Side-chain substitutions in a nanobody directed against an integrase

The site considered here, on an integrase from a Hyphomicrobiales bacterium, is largely helical and mixes a few nonpolar side chains with many polar and charged ones. Covering such a surface displaces water, and the chemical problem for a binder is to repay that cost through close packing, hydrogen bonds and charge pairing. All structures below were computed, and so was every verdict on whether binding rose, fell or held; nothing was measured.

Target sequence: MTKGEAEKAIRQLCHQWRRAEGYSHTPVTDLNFSAFYDWLARNHGAKLEFKTTSDVRYNVQTWFDREFRRP

Starting nanobody sequence: QVQLQESGGGLVQPGGSLRLSCAASGDVDSILLMGWYRQSPGKQRELVATIFSDGSTDHVYSVKGRFTISRENAKNAWYLQMNSLKPEDTGVYYCHAFDDGYSDSWGQGTQVTVSS

Structure prediction before any mutation:
Amino acid sequence: MTKGEAEKAIRQLCHQWRRAEGYSHTPVTDLNFSAFYDWLARNHGAKLEFKTTSDVRYNVQTWFDREFRRP
Amino acid sequence: QVQLQESGGGLVQPGGSLRLSCAASGDVDSILLMGWYRQSPGKQRELVATIFSDGSTDHVYSVKGRFTISRENAKNAWYLQMNSLKPEDTGVYYCHAFDDGYSDSWGQGTQVTVSS
């Protein structure tokens, strides 16, 4: 899949993860990226199979941080 | 609010096939992703497959190659085609939707039993 397609899906999955794991009332600064990444790999590993010139985990970290740290 | 109704469950022999259907009503345009979960006796509900708004799909490893999630936009419905069924696939299958208010909607569940 393309990086852009993966980004769209993974940003939606951030919010699904937050609710599914019981973090709906956890301040966004306390959300744990490693927990999200492990959940994503277990449940949606195909979304991590995108073309990139940089590290996949780094891209996902960037999207996670943007989704929760910028309105 | 989104309302979900499953159908297609039943009793089937190992190696058999079933097709589960989920019909959505209400605020269907708010749905971000849809899917199927299952719950076996004595276990927690687990994800089986997801379909995203762009049509891409994810399947967990235990069902990959055997199950296929698909969507029919004109009917606000999605399906789980289950082939090569095993006794381990026995459980209650739940239709799922996640909306743009970040809420989950669940169907009532449909029983799938794979037994000789």

Residues are numbered sequentially along each chain, without an antibody numbering scheme. In the starting model, the nanobody's CDR2 lay against target A9, L13, H44 and K47, and its CDR3 against target H15, Q16 and R19. Each mutant was made from the best design so far and compared with it. All substitutions are in the binder.

1. The first mutant combined T57A in CDR2 with S103R in CDR3. T57 had only grazed target K47, and S103 had only grazed target R19. In terms of predicted binding, the pair made the nanobody superior to the starting design, and both were carried forward. A57 kept no steady contact and R103 still merely brushed R19, so the contacts did not explain the gain.

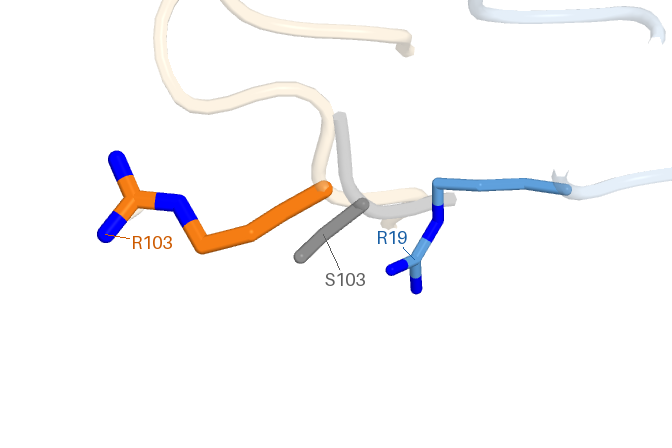
Binder S103R near target R19, with the old side chain gray, the new one orange and target residues blue, as in all close-ups. Each close-up shows one of several predicted models, with close polar atoms joined by dashes; only those that persist from model to model count as bonds in the text.

2. F52P and D54L in CDR2 were made with D104T in CDR3. F52 had packed against target A9, L13, H44 and K47, D54 had no lasting contact, and D104 had formed a salt bridge with target R19. Predicted binding worsened sharply, and the mutant could not be placed reliably on the target. Losing both a broad aromatic contact and a charge pair was a plausible cause.

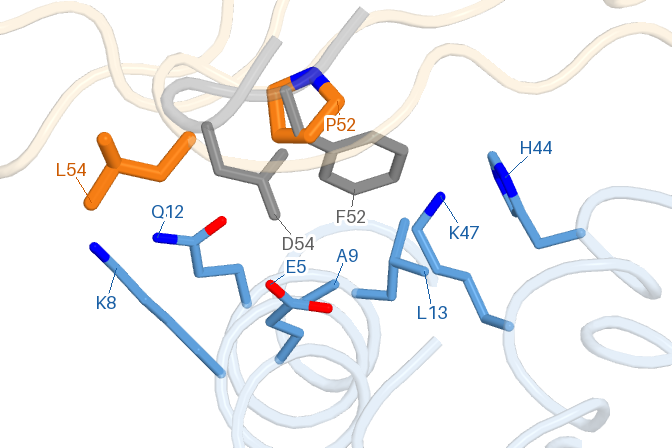
Binder F52P and D54L laid onto the earlier pose, with target residues including A9, L13, H44 and K47.

3. F52M was paired with F98H in CDR3. Binder F52 had covered the patch around target A9 and L13, while F98 had rested on target H15, Q16 and R19. The mutant was expected to engage the target far less tightly than the best design so far, and no trustworthy complex emerged. Flexible methionine may have replaced a flat ring poorly, although the more polar histidine could equally have been responsible.

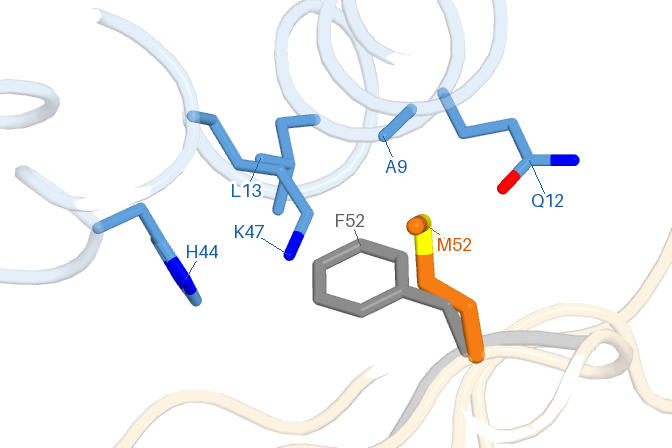
Binder F52M laid onto the earlier pose, among target A9, Q12, L13, H44 and K47.

4. S56G and D58G in CDR2 accompanied F98W. S56 had hydrogen-bonded to target K47, D58 had packed on and bonded to target H44 and K47, the latter through a salt bridge, and F98 had lain on target H15, Q16 and R19. These substitutions made the binder far inferior in the prediction, with no dependable binding position. The glycines removed polar partners and probably loosened the loop, while tryptophan may have been too bulky.

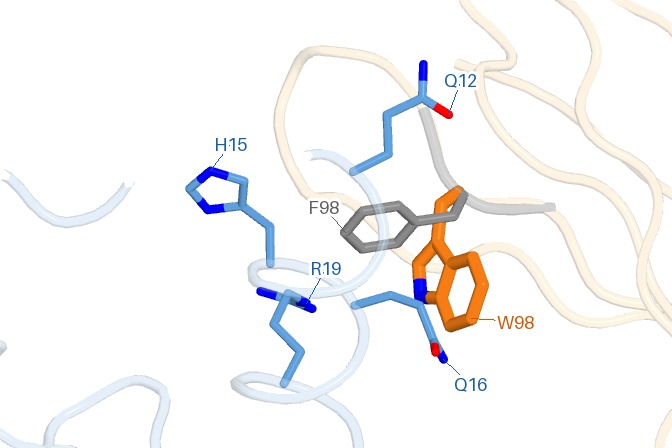
Binder F98W laid onto the earlier pose, beside target Q12, H15, Q16 and R19.

5. L32D in CDR1 was combined with the reversion A57T. L32 had packed on target Q12, whereas A57 had no steady contact. Computed binding fell steeply, and the arrangement of the complex became uncertain. Since the starting design had accommodated threonine at 57, the likelier cause was aspartate at 32, a short, charged side chain that is costly to shield from water.

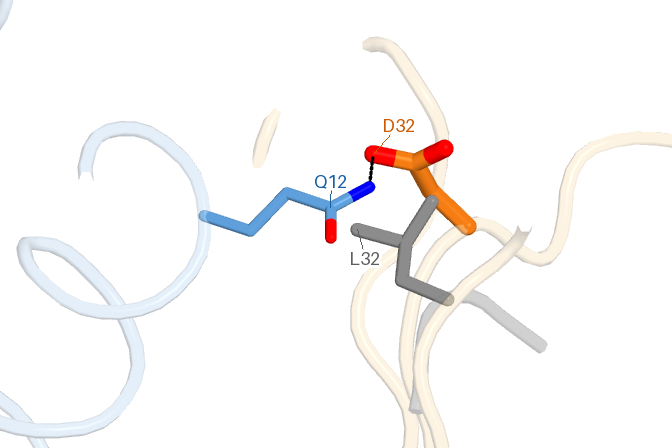
Binder L32D beside target Q12.

6. This mutant carried L33N in CDR1, D54S and F98L. L33 had lightly touched target L13 and Q16, D54 had no steady partner, and F98 had packed on target H15, Q16 and R19. It was predicted to engage the target less tightly than the best design so far. N33 hydrogen-bonded to target Q12 and Q16, L98 packed on those same glutamines, S54 stayed free, and binder L47 gained packing on target H44. However, binder Y37 and Y102 lost their hydrogen bonds to target Q16 and H15, respectively. The new polar contacts apparently did not repay what was given up.

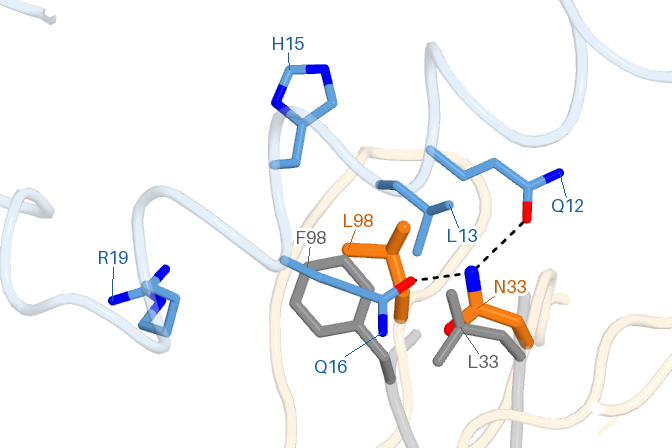
Binder F98L and L33N with target Q12, L13, H15, Q16 and R19.

7. D29K in CDR1 and S53L in CDR2 replaced residues that had no steady contact with the target. In modelled binding, the mutant was on par with the best design so far, and it was not carried forward. Neither new side chain found a lasting partner, which probably explained why a charge reversal and added nonpolar bulk mattered so little.

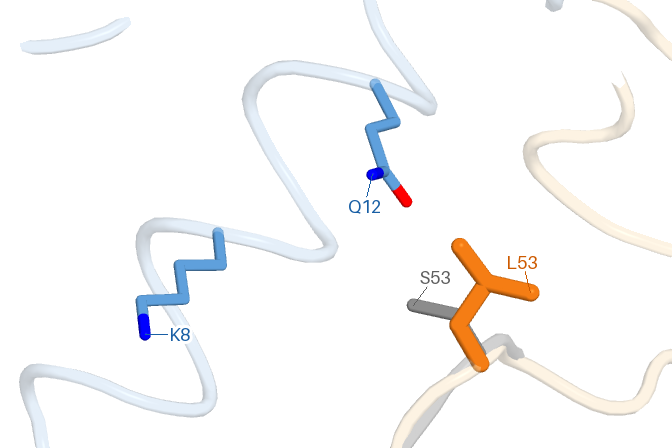
Binder S53L near target K8 and Q12.

8. L32N, D58L and F98K were made together. L32 had packed on target Q12, D58 had engaged target H44 and K47, and F98 had covered target H15, Q16 and R19. Predicted binding deteriorated greatly, and the model settled on no convincing complex. Leucine could not maintain the salt bridge to K47, and lysine would have brought positive charge near R19; either could have contributed, as could the loss of L32.

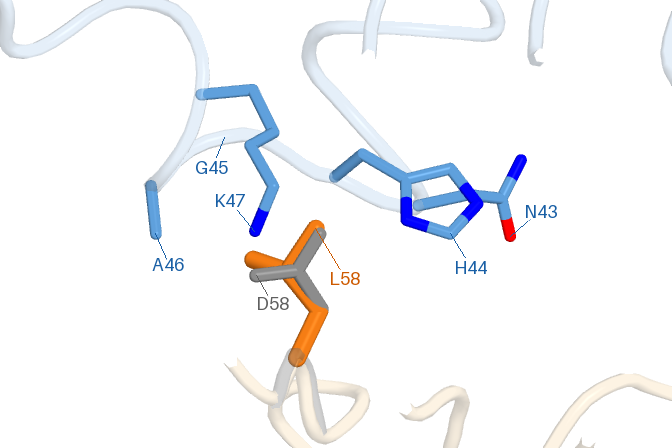
Binder D58L laid onto the earlier pose, beside target N43, H44, G45, A46 and K47.

9. T50I in CDR2 joined D58N and F98Y. T50 had packed on target H44, D58 had bonded to target H44 and K47, and F98 had lain against target H15, Q16 and R19. The binder bearing them was computed to hold the target far less tightly, without a reliable orientation. Asparagine kept the size of aspartate but not its charge, hinting that the salt bridge mattered, although the other substitutions prevented a firm attribution.

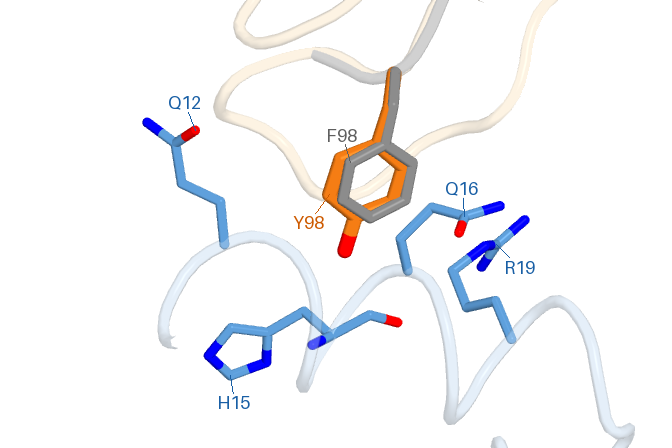
Binder F98Y laid onto the earlier pose, with target Q12, H15, Q16 and R19.

10. A57T was combined with F98L and G101S in CDR3. Neither A57 nor G101 had a steady contact, while F98 had packed on target H15, Q16 and R19. In predicted binding, the mutant was far superior to the best design so far, and all three substitutions were carried forward. L98 packed on target H15, and T57 and S101 made no steady contact. Binder Y37 gained packing on target A20, and binder T50 exchanged its packing on target H44 for hydrogen bonds to target Q16 and H44. Binder S56 and D58 lost their hydrogen bonds to target K47 and H44, respectively. The smaller leucine may have let the interface reseat, but F98L had also appeared in mutant 6, so any benefit seemed to depend on its context.

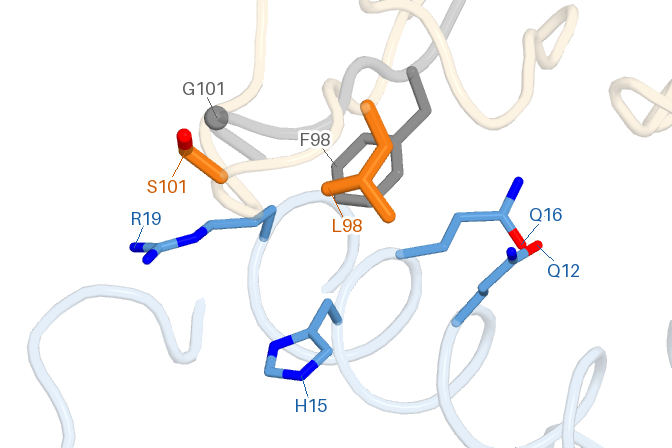
Binder F98L and G101S with target Q12, H15, Q16 and R19.

11. L32F and G35L in CDR1 were made with F52H. L32 had packed on target Q12, G35 had grazed target Q16, and F52 had covered target A9, L13, H44 and K47. Predicted binding worsened markedly, leaving no credible placement. The larger CDR1 side chains may have crowded the target, and histidine was probably too polar for A9 and L13.

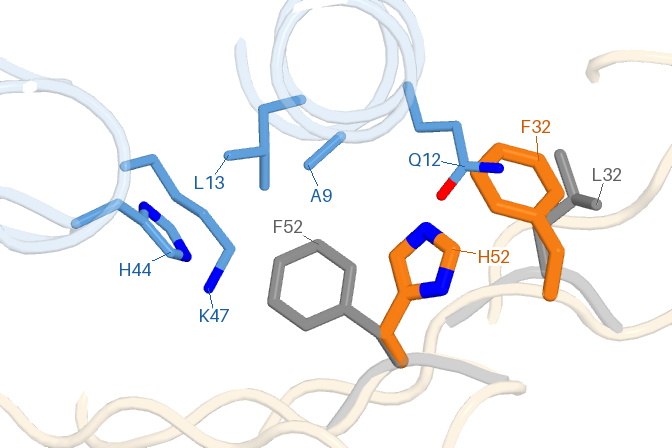
Binder F52H and L32F laid onto the earlier pose, with target A9, Q12, L13, H44 and K47.

12. G35V and D58R accompanied Y102F in CDR3. G35 had brushed target Q16, and D58 had packed on target H44 and paired with target K47. Y102 had packed on target H15 and made a backbone hydrogen bond to target R19. The mutant was expected to bind far less tightly, and its position was unresolved. Arginine facing K47 would turn attraction into repulsion, and valine may have lacked room where glycine had fitted.

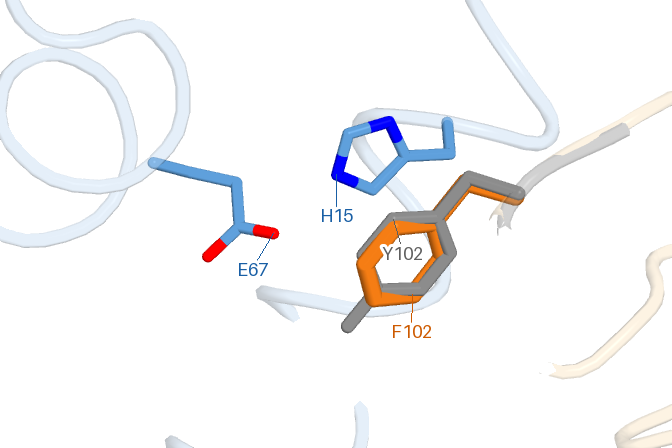
Binder Y102F laid onto the earlier pose, near target H15 and E67.

13. L33F, L98F and Y102R were introduced together. L33 had packed on target Q12 and Q16, L98 on target H15, and Y102 had contacted target H15 and R19. The substitutions made the binder far inferior in computed binding, with no well-defined complex. The added rings may have crowded the helix, while arginine would have replaced aromatic packing with positive charge near R19.

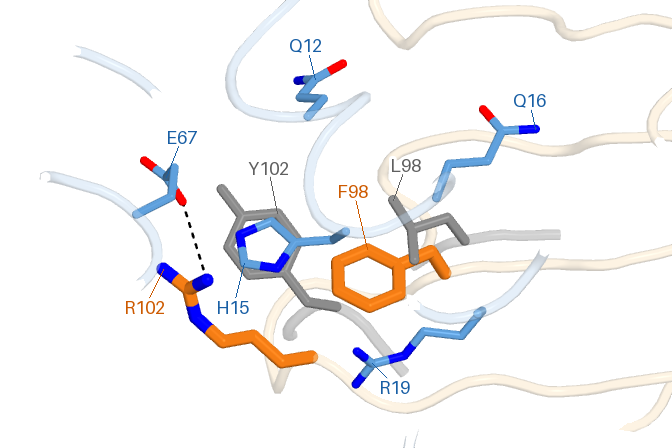
Binder Y102R and L98F with target Q12, H15, Q16, R19 and E67.

14. D58E was paired with H96D in CDR3. D58 had packed on target H44 and formed the salt bridge to target K47, while H96 had lightly touched target Q16, R19 and A20. Predicted binding dropped steeply, and no docking arrangement was convincing. Glutamate preserved the charge but may have reached too far; alternatively, aspartate at 96 may have been buried without a suitable partner.

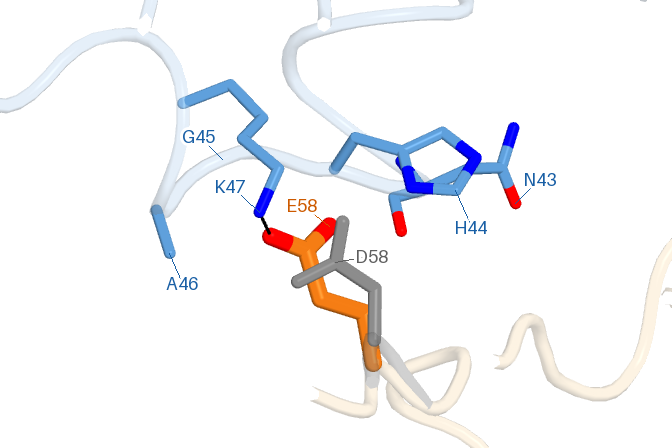
Binder D58E beside target N43, H44, G45, A46 and K47.

15. L33F and L98F were next made on their own, replacing the leucines that had packed on target Q12 and Q16 and on target H15, respectively. The mutant was modelled as engaging the target far less tightly, with no dependable geometry. Y102R was therefore not needed for the loss seen in mutant 13. Because earlier designs had accommodated F98, suspicion fell more on F33 or on the two rings together.

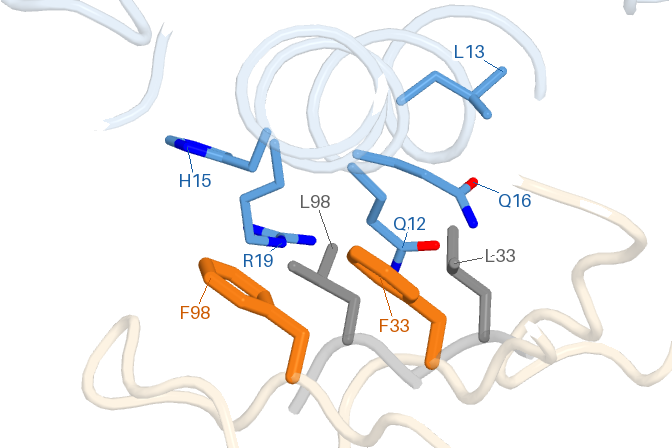
Binder L33F and L98F with target Q12, L13, H15, Q16 and R19.

16. L33Y was combined with Y102L. L33 had rested on target Q12 and Q16, and Y102 had packed on target H15 and bonded to target R19. In the prediction, this binder was far inferior to the best design so far and could not be positioned with confidence. An aromatic ring may again have been too large at 33, and leucine may have covered H15 less well than tyrosine.

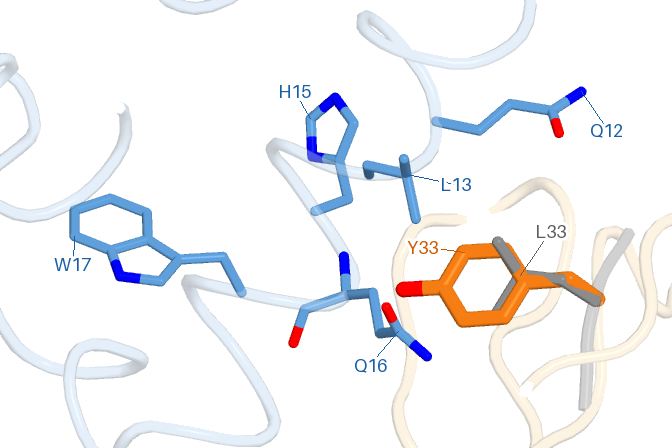
Binder L33Y laid onto the earlier pose, among target Q12, L13, H15, Q16 and W17.

17. L33F, D58E and Y102F altered residues that had contacted, in turn, target Q12 and Q16, target H44 and K47, and target H15 and R19. Computed binding worsened greatly, and the complex was again ill defined. Each substitution was chemically conservative, suggesting that exact shape or the tyrosine hydroxyl mattered, but their effects could not be separated.

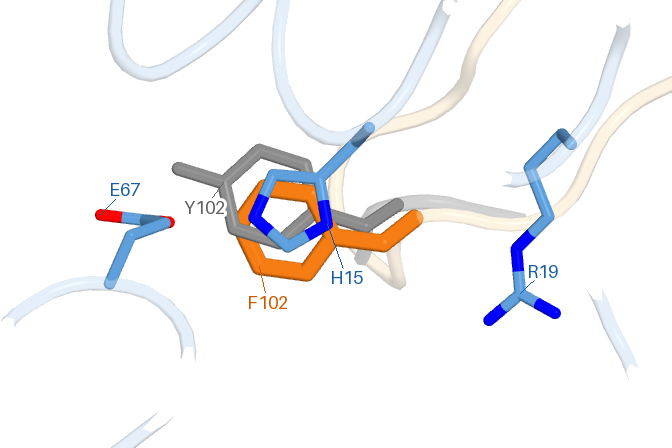
Binder Y102F laid onto the earlier pose, with target H15, R19 and E67.

18. T50I was paired with L98F. T50 had hydrogen-bonded to target Q16 and H44, and L98 had packed on target H15. The mutant was predicted to engage the target far less tightly, and no reliable structure of the complex resulted. Isoleucine lacks the hydroxyl that presumably made those bonds, and the returning phenylalanine may also have opposed the reseated interface.

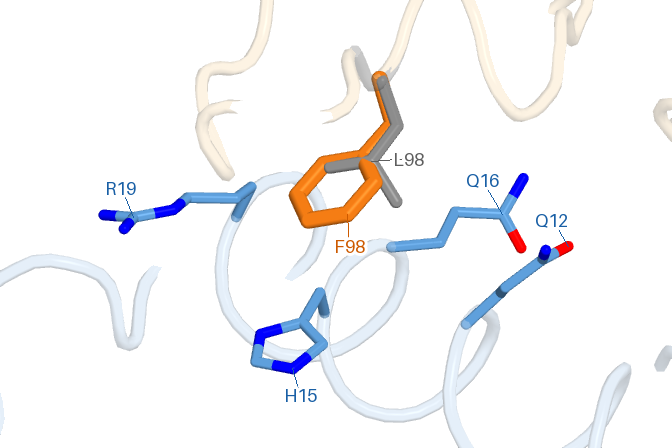
Binder L98F laid onto the earlier pose, beside target Q12, H15, Q16 and R19.

The best design overall was mutant 10, which differed from the start by F98L, G101S and S103R. Its interface was modelled with confidence, and its predicted binding was far better than that of the starting nanobody.

Final nanobody sequence: QVQLQESGGGLVQPGGSLRLSCAASGDVDSILLMGWYRQSPGKQRELVATIFSDGSTDHVYSVKGRFTISRENAKNAWYLQMNSLKPEDTGVYYCHALDDSYRDSWGQGTQVTVSS

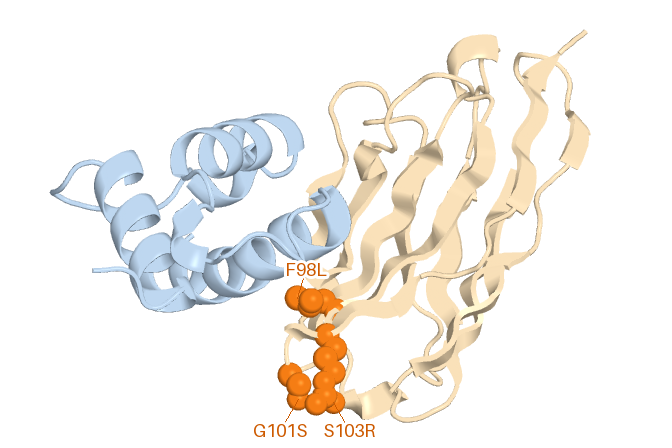
The whole final complex, with the target pale blue, the binder pale orange and the side chains that differ from the start as orange spheres.

No substitution was tested alone, so the preferences of this target remain inferences. In CDR2, the predictions favored phenylalanine at binder position 52 over target A9, L13, H44 and K47, a short acidic side chain at 58 opposite target K47, and threonine at 50 bonding to target Q16 and H44. Along the helix bearing target Q12, Q16 and H15, they favored leucines at binder positions 32, 33 and 98, the last in the company of T57 and S101. Binder Y102 on target H15 and R19, and D104 against R19, continued this surface. The binder's framework completed it, with Y37 and W106 on target A20 and L47 and V60 on target N43.

The predictions disfavored mutants that put aromatic bulk or asparagine at binder position 33, added a side chain at 35, removed the hydroxyl at 50, or replaced L32, F52, D58 or Y102, even conservatively. Binder positions 29 and 53, which made no steady contact, tolerated substitution without predicted gain.